# Side chains at the interface of a minibinder and a Nocardia DUF2247 protein

The target, a DUF2247 domain-containing protein from Nocardia: MSDPIEHTAKFRIPASFIVDWARLTPRELHYGYTNQWISSADVVELALGSIVPSGSKMGIVEEISLLLSDELDRIPELMDQLIDRDDRVWTYLALAWVHENQEEFDDPFKTVDLIFADFGYPQDVGEFVTFMPPPPGGVPGYPGLRQRWKDYLEQNRSEFFLSRTPGARNYPREDT

The starting minibinder, 65 residues long: SLLEEVIKLQKEKASEEMKIVLDEVYSIIKDWAEKGLILWELDADESDIDRFNAIVDYYIIKALQ

Backbone model:
């Protein structure tokens, strides 16, 4: 495995932005602080009411217990689901911050490419980096990159904000 | 090209097996760029070499899997 890039795309993401885009678990908060995405003051602000408990993995264990002998080929996928990834929300928050603050970046798509590398080349981000071909049937060029970036943020907002904010389920998602 | 320079630098410290992988990486990326499938040919300067290193490292990792 090659060494990380000497430079990083790291920047601070204020708590006032985060509370509109995600609800963090305690482990995700810890990750953000220890990796310097948020300050000590941000930690206090987030702790005031935006932290949610971690989800249980017992549903996956129950599904495993119900597998028939001819369904054991599902075990590798189900084992992968038992792994918690505390960094996925930060990939999303970093990309959301760049998307909403593009004027603060000399080249927002260069920053997207670097975030992709910094977070270990997540496949879903690969759909809107400058050096990957579009997915089958996808729009080429910058217009396609911009739309897939927006689509990524909407999907991840559903996972990291809407699904973690019980009252929010009564409202339609924000416009795409 | 900047792609050729990045590959050349990577090959200087690579094993003979890795040099073969790097040649394949170069060929794939060049083919996609020539077909207009990627935006690799963006104007580049010294500040972009780190980005190009990241791109090459990605394709090396993918080729080894």
């Amino acid at each position: 495995m090659s060494d990380p890039i000497e430079h990083t795309a790291k920047f601070r993401i204020p708590a006032s932005f985060i509370v509109d885009w995600a609800r963090l678990t305690p482990r995700e908060l810890h990750y953000g602080y220890t990796n310097q995405w948020i300050s000590s003051a941000d930690v206090v602000e987030l702790a005031l009411g935006s932290i949610v408990p971690s989800g249980s993995k017992m549903g996956i264990v129950e599904e495993i217990s119900l597998l028939l002998s001819d369904e054991l080929d599902r075990i590798p996928e189900l084992m992968d689901q038992l792994i918690d990834r505390d960094d996925r929300v930060w990939t999303y928050l970093a990309l959301a911050w760049v998307h909403e603050n593009q004027e603060e970046f000399d080249d927002p798509f260069k920053t997207v490419d670097l975030i992709f590398a910094d977070f270990g080349y997540p496949q879903d981000v690969g759909e809107f980096v400058t050096f990957m071909p579009p997915p089958p049937g996808g729009v080429p060029g910058y217009p396609g990159l911009r739309q897939r970036w927006k689509d990524y943020l909407e999907q991840n907002r559903s996972e990291f904000f809407l699904s973690r904010t019980p009252g929010a389920r009564n409202y339609p998602r924000e416009d795409t | 090209s900047l792609l050729e320079e990045v590959i050349k630098l990577q090959k200087e410290k690579a094993s003979e097996e890795m040099k073969i992988v790097l040649d394949e990486v170069y060929s794939i990326i060049k083919d996609w760029a020539e077909k207009g499938l990627i935006l690799w040919e963006l104007d580049a300067d010294e500040s972009d070499i780190d980005r190009f290193n990241a791109i090459v490292d990605y394709y090396i990792i993918k080729a080894l899997q």

The site combines a target loop, including T130, F131, M132 and P133, with a helix bearing K110, D113 and F116. The binder meets it with W32 from helix 2, a connecting loop, and one face of helix 3.

Nothing here is measured in a lab: the structures are computed, and so is the effect of each change. Every substitution is in the binder, and each variant is compared with the parent sequence, meaning the best design so far.

## Helix 3 and the target's charged patch

Problem: Would R to Q at position 51, Y to E at position 58 and I to V at position 61 help or hurt the interaction?

Solution: Hurt, by prediction. In the parent sequence, R51 forms salt bridges with target D107 and D113, Y58 lies against target F116, Y121, F131 and M132, and I61 touches target Y121. The variant has no reliable modelled pose, and the three effects cannot be separated.

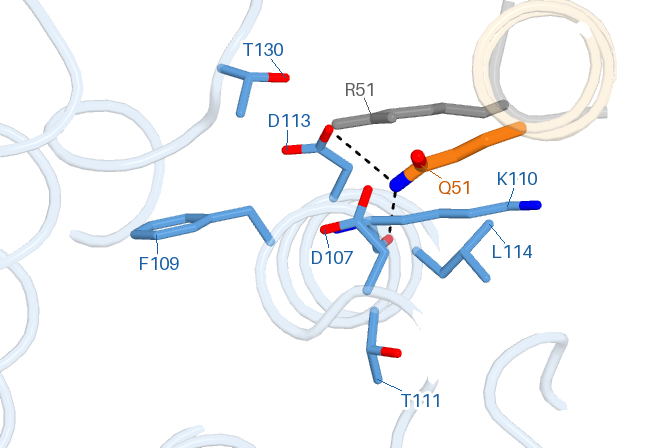
R to Q at position 51 near target D107, K110 and D113, with the old side chain gray, the new one orange and target residues blue. In every panel, a dashed line is a polar contact in that particular model; the description keeps to bonds found in a majority of the models.

Problem: Should R to E at position 51 be considered a gain-of-binding variant?

Solution: No, it is predicted to lose binding. The model cannot place it with confidence, but a carboxylate in place of arginine would plausibly be repelled by target D107 and D113, its former salt-bridge partners. That argues against an acid here without showing that a positive charge is required.

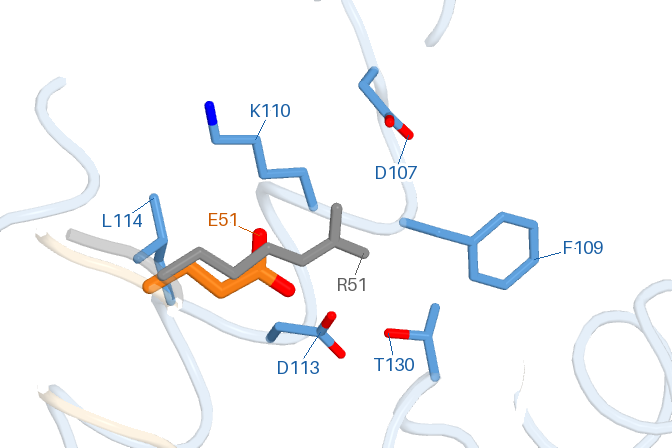
R to E at position 51, beside target D107, K110 and D113.

## The binder loop and its neighbours

Problem: How does E to D at position 41 change affinity for the target?

Solution: It probably raises it, according to the model. This loop residue keeps its charge and shortens by a methylene group. Neither version makes steady contact with the target, so the contacts do not explain the gain. D41 joins the parent sequence.

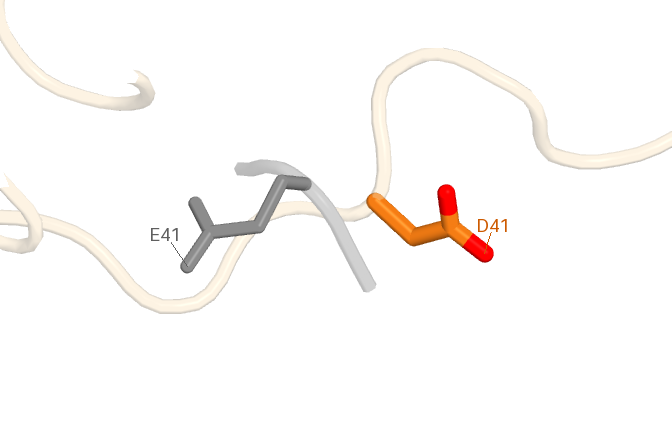
E to D at position 41, with no target residue close enough to draw.

Problem: Would L to I at position 37, D to G at position 48 and Y to E at position 58 help or hurt?

Solution: The prediction is that they hurt badly, leaving no dependable pose. Binder L37 only grazes the target loop, while D48 forms a salt bridge with target K110 that glycine cannot make. Glutamate at 58 would put a charge against a largely nonpolar patch. Any of these could contribute.

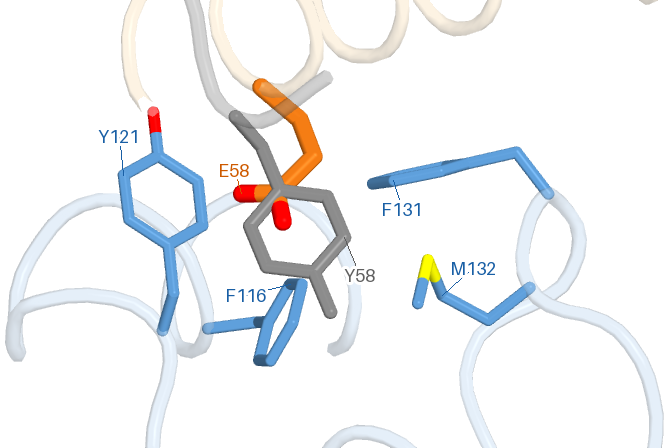
Y to E at position 58, with target F116, Y121, F131 and M132.

Problem: Does L to V at position 37 with I to W at position 55 count as a gain of binding?

Solution: No, predicted binding falls steeply. In the parent sequence, L37 skims target M132, P133 and P134, and I55 in helix 3 rests on target F131. A bulky indole may crowd that phenylalanine, but the variant's placement is uncertain and the shorter valine could also be responsible.

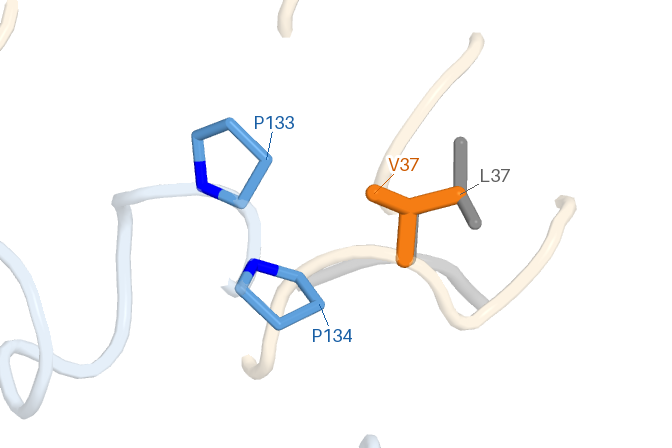
L to V at position 37, near target P133 and P134.

Problem: How do I to Y at position 38, Y to I at position 58 and I to Y at position 61 change affinity?

Solution: They are expected to lower it greatly. Binder I38 fits against target F131, M132 and P133, while binder Y58 and I61 share target Y121. No trustworthy pose emerges after the exchange, which suggests that shape matters as well as hydrophobicity: rings and branched chains fill space differently.

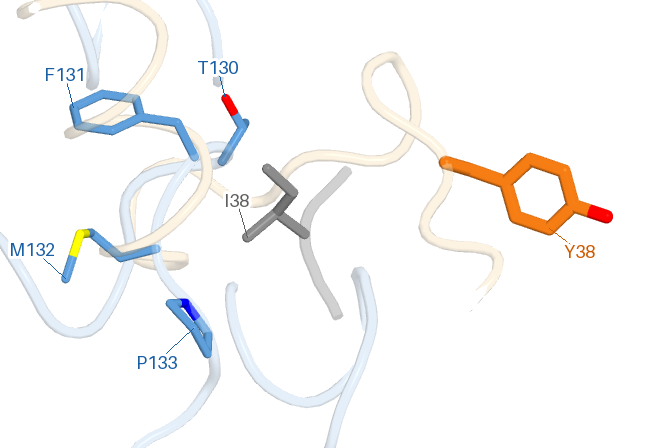
I to Y at position 38, laid onto the parent sequence's pose beside target F131, M132 and P133.

## Along helix 3 and away from the site

Problem: Would W to I at position 40, R to K at position 51 and A to K at position 54 help or hurt?

Solution: Neither, really, in the prediction. Binder I40 still touches target F131, and K51 keeps the salt bridge to target D113. Where binder A54 has a backbone hydrogen bond to target Y121, K54 reaches target T8, L114 and A117 and pairs with D118. Binder Y59, meanwhile, slips off target F131. Gains and losses may cancel, and the parent sequence stays.

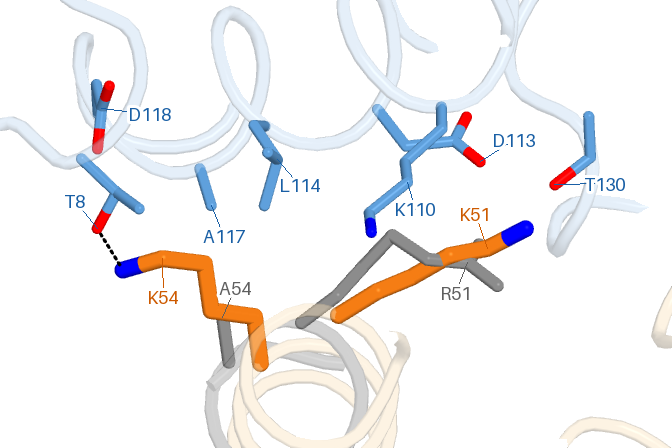
R to K at position 51 and A to K at position 54, with target T8, D113, A117 and D118.

Problem: Should D to S at position 57 be considered a gain-of-binding variant?

Solution: No, the computed loss is large. Binder D57, in helix 3, only brushes target Y121, and the serine variant cannot be placed reliably. So faint a contact does not account for the result.

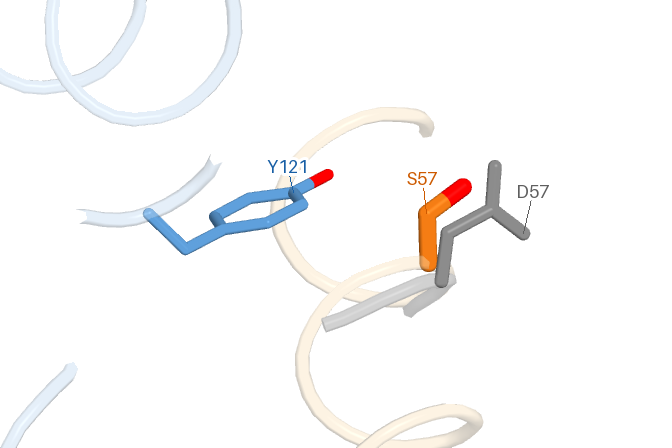
D to S at position 57, near target Y121.

Problem: How does Y to S at position 58 change affinity?

Solution: It probably lowers it sharply, the model says, and no convincing pose remains. Here binder Y58 changes alone. Its ring spans target F116, Y121, F131 and M132, whereas serine offers a hydroxyl with almost no nonpolar surface. Lost packing is the likely cause.

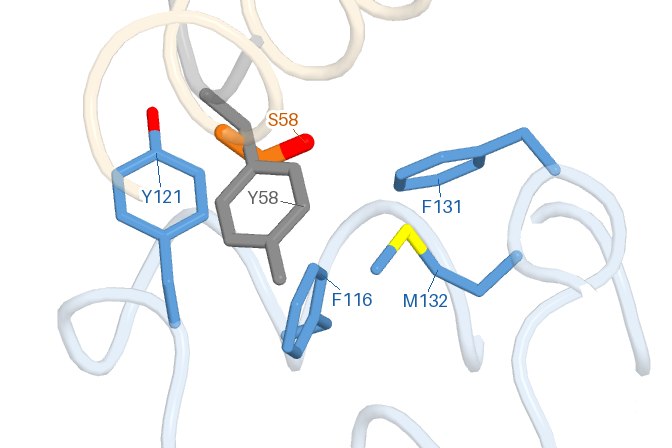
Y to S at position 58, with target F116, Y121, F131 and M132.

Problem: Would M to G at position 18 help or hurt the interaction?

Solution: Neither, as modelled. This helix 2 position has no lasting target contact before or after. Glycine often destabilizes helices, but no clear cost shows here. The substitution is not kept.

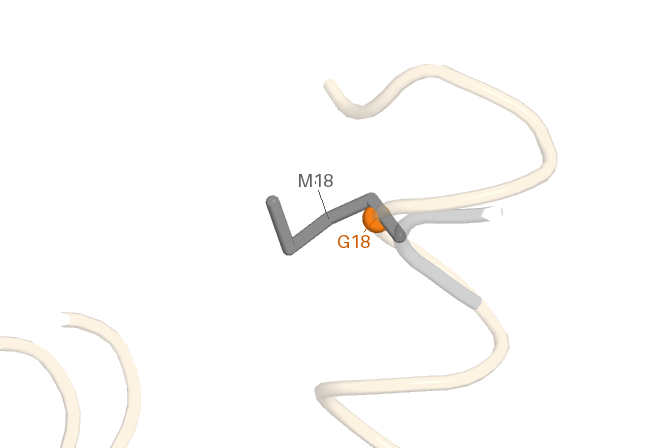
M to G at position 18, with no target residue near enough to show.

Problem: Is A to K at position 54 with Y to I at position 59 a gain-of-binding variant?

Solution: Yes, and the predicted gain is large. Binder K54 keeps the backbone hydrogen bond to target Y121, adds a hydrogen bond to target T8 and leans on target A117. Binder I59 gives up tyrosine's hydrogen bond to the target F131 backbone and most of its packing.

Elsewhere, binder W32 gains target M132, binder L37 settles on target P133, and binder W40 forms a backbone hydrogen bond with target T130, although R51 packs less against target D113. The smaller residue at 59 may let the loop seat more closely, but neither substitution is tested alone. Both are carried forward.

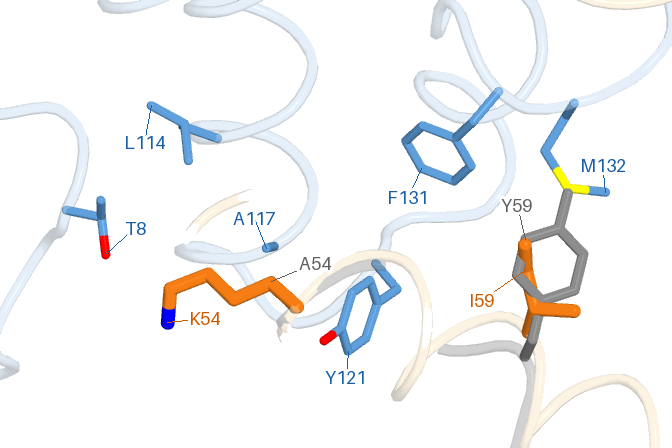
A to K at position 54 and Y to I at position 59, with target T8, A117, F131 and M132.

## Around target P133

Problem: How do V to I at position 6, L to E at position 37 and N to D at position 53 change affinity?

Solution: Predicted affinity drops a long way, and the pose becomes uncertain. Binder V6 in helix 1 and N53 in helix 3 make no steady target contact, while L37 now rests on target P133. A carboxylate is a poor partner for a proline ring, making position 37 a reasonable but unproven suspect.

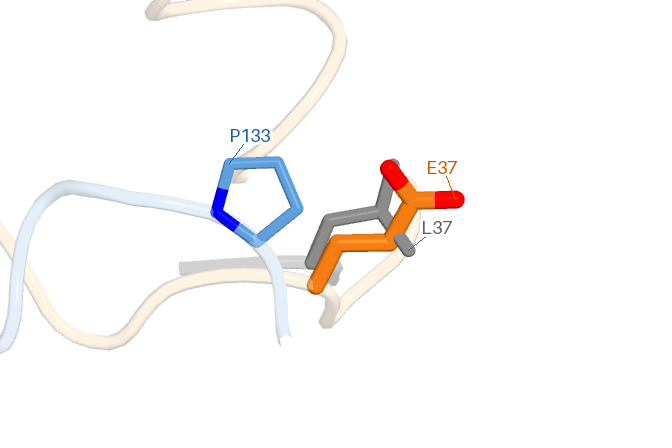
L to E at position 37, beside target P133.

Problem: Would L to V at position 37, R to K at position 51 and I to T at position 61 help or hurt?

Solution: Hurt, severely, in the model, which finds no secure pose. Valine may fall short of target P133, and threonine makes a light contact with target Y121 more polar. Lysine at 51 preserves the salt bridge to target D113 in the earlier neutral variant, so suspicion leans toward the other two.

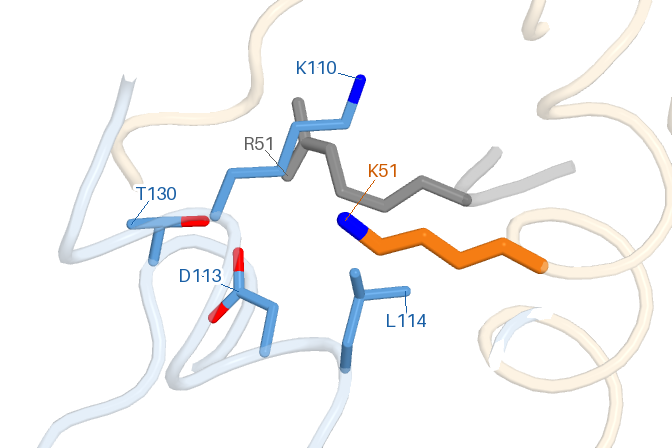
R to K at position 51, with target K110, D113 and L114.

Problem: Should W to R at position 32 with L to E at position 37 be considered a gain of binding?

Solution: No, a heavy loss is predicted. Binder W32 covers target M132 and P133, and binder L37 also lies on that proline. Their charged replacements only graze the target loop, and binder W40 loses its backbone hydrogen bond to target T130. This patch appears to prefer nonpolar cover.

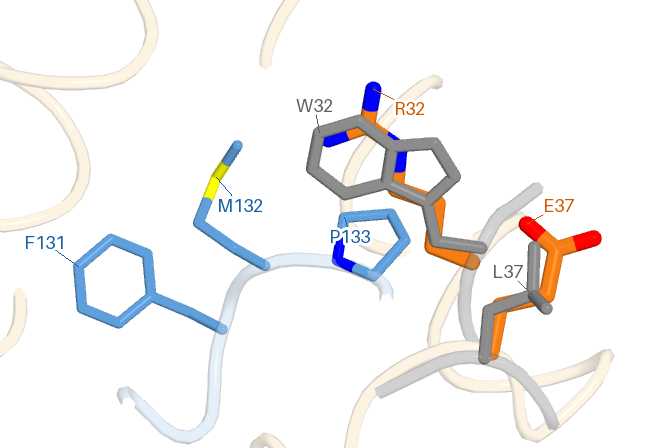
W to R at position 32 and L to E at position 37, with target F131, M132 and P133.

## Around target F131

Problem: How do L to V at position 39, R to W at position 51 and I to V at position 55 change affinity?

Solution: They probably raise it, by computation. Binder W51 trades the salt bridge with target D113 for broad packing across target K110, D113, L114, A117 and F131. Binder V55 still touches target F131, perhaps leaving room for the indole. Binder V39 keeps its backbone bond to target T130 and now packs there too, while letting go of target L145.

Binder L37 also reaches target P134, but K54 loses its contacts with target T8, A117 and Y121. The credit belongs to the set, and all three substitutions enter the parent sequence.

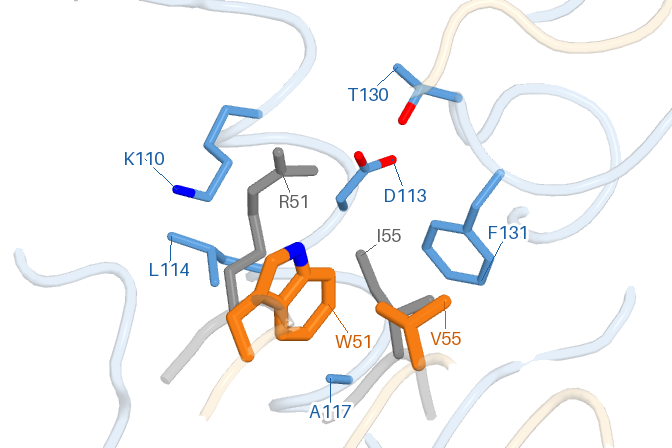
R to W at position 51 and I to V at position 55, with target K110, D113, L114, A117 and F131.

Problem: Would I to N at position 38, W to N at position 40 and Y to I at position 58 help or hurt?

Solution: They are predicted to hurt greatly, with no credible pose. All three original side chains press on target F131. Small, polar asparagines and the loss of the tyrosine ring would presumably strip away much of its cover.

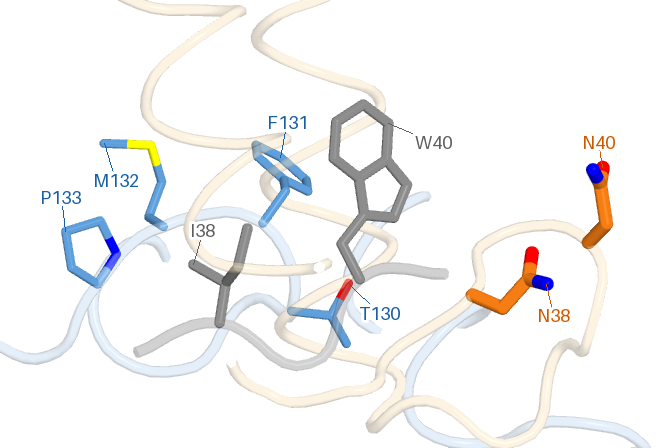
I to N at position 38 and W to N at position 40, laid onto the parent sequence's pose by target T130, F131, M132 and P133.

Problem: Is Y to Q at position 58 with I to F at position 59 a gain-of-binding variant?

Solution: No, modelled binding is far weaker. Binder Q58 still meets target F116 and Y121 but loses F131 and M132, which binder F59, like the isoleucine it replaces, merely skims. Contacts shift elsewhere, including a new hydrogen bond from binder W51 to target D113, but apparently do not compensate.

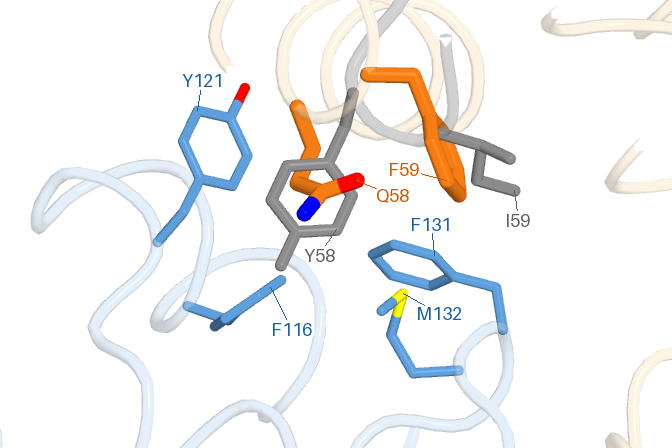
Y to Q at position 58 and I to F at position 59, with target F116, Y121, F131 and M132.

## The whole interface

The best design overall: SLLEEVIKLQKEKASEEMKIVLDEVYSIIKDWAEKGLIVWDLDADESDIDWFNKVVDYIIIKALQ

It carries E to D at position 41, A to K at 54, Y to I at 59, L to V at 39, R to W at 51 and I to V at 55. It ranks far above the start in predicted binding, with a confidently modelled interface.

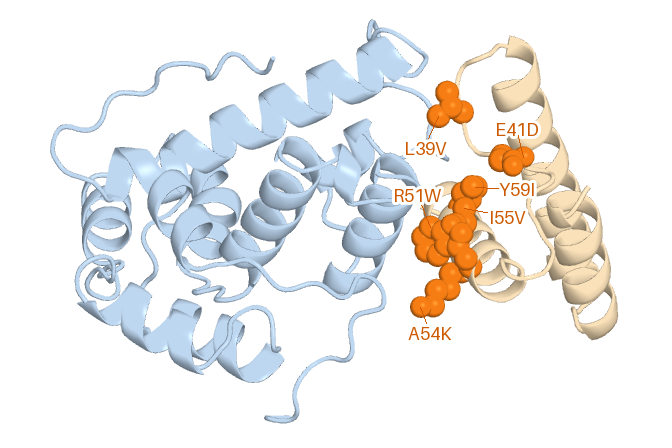
The final complex, with the target pale blue, the binder pale orange and side chains that differ from the start as orange spheres.

What does this target want? The predictions favor nonpolar cover for its loop from F131 to P134, supplied by binder W32, L37, I38, W40 and a compact residue at 55, with backbone hydrogen bonds from positions 39 and 40 to target T130. They favor tyrosine at 58, since every variant replacing it fares worse, and aspartate at 41 and 57, for reasons the contacts leave open. In the combinations tried, they also favor tryptophan at 51 against the target helix, and lysine at 54 with isoleucine at 59.

They disfavor glutamate at 51 and serine at 57 or 58. Less certainly, because these changes come only in groups, they also warn against charge at 32 and 37, small polar residues at 38 and 40, and a bulky ring at 55.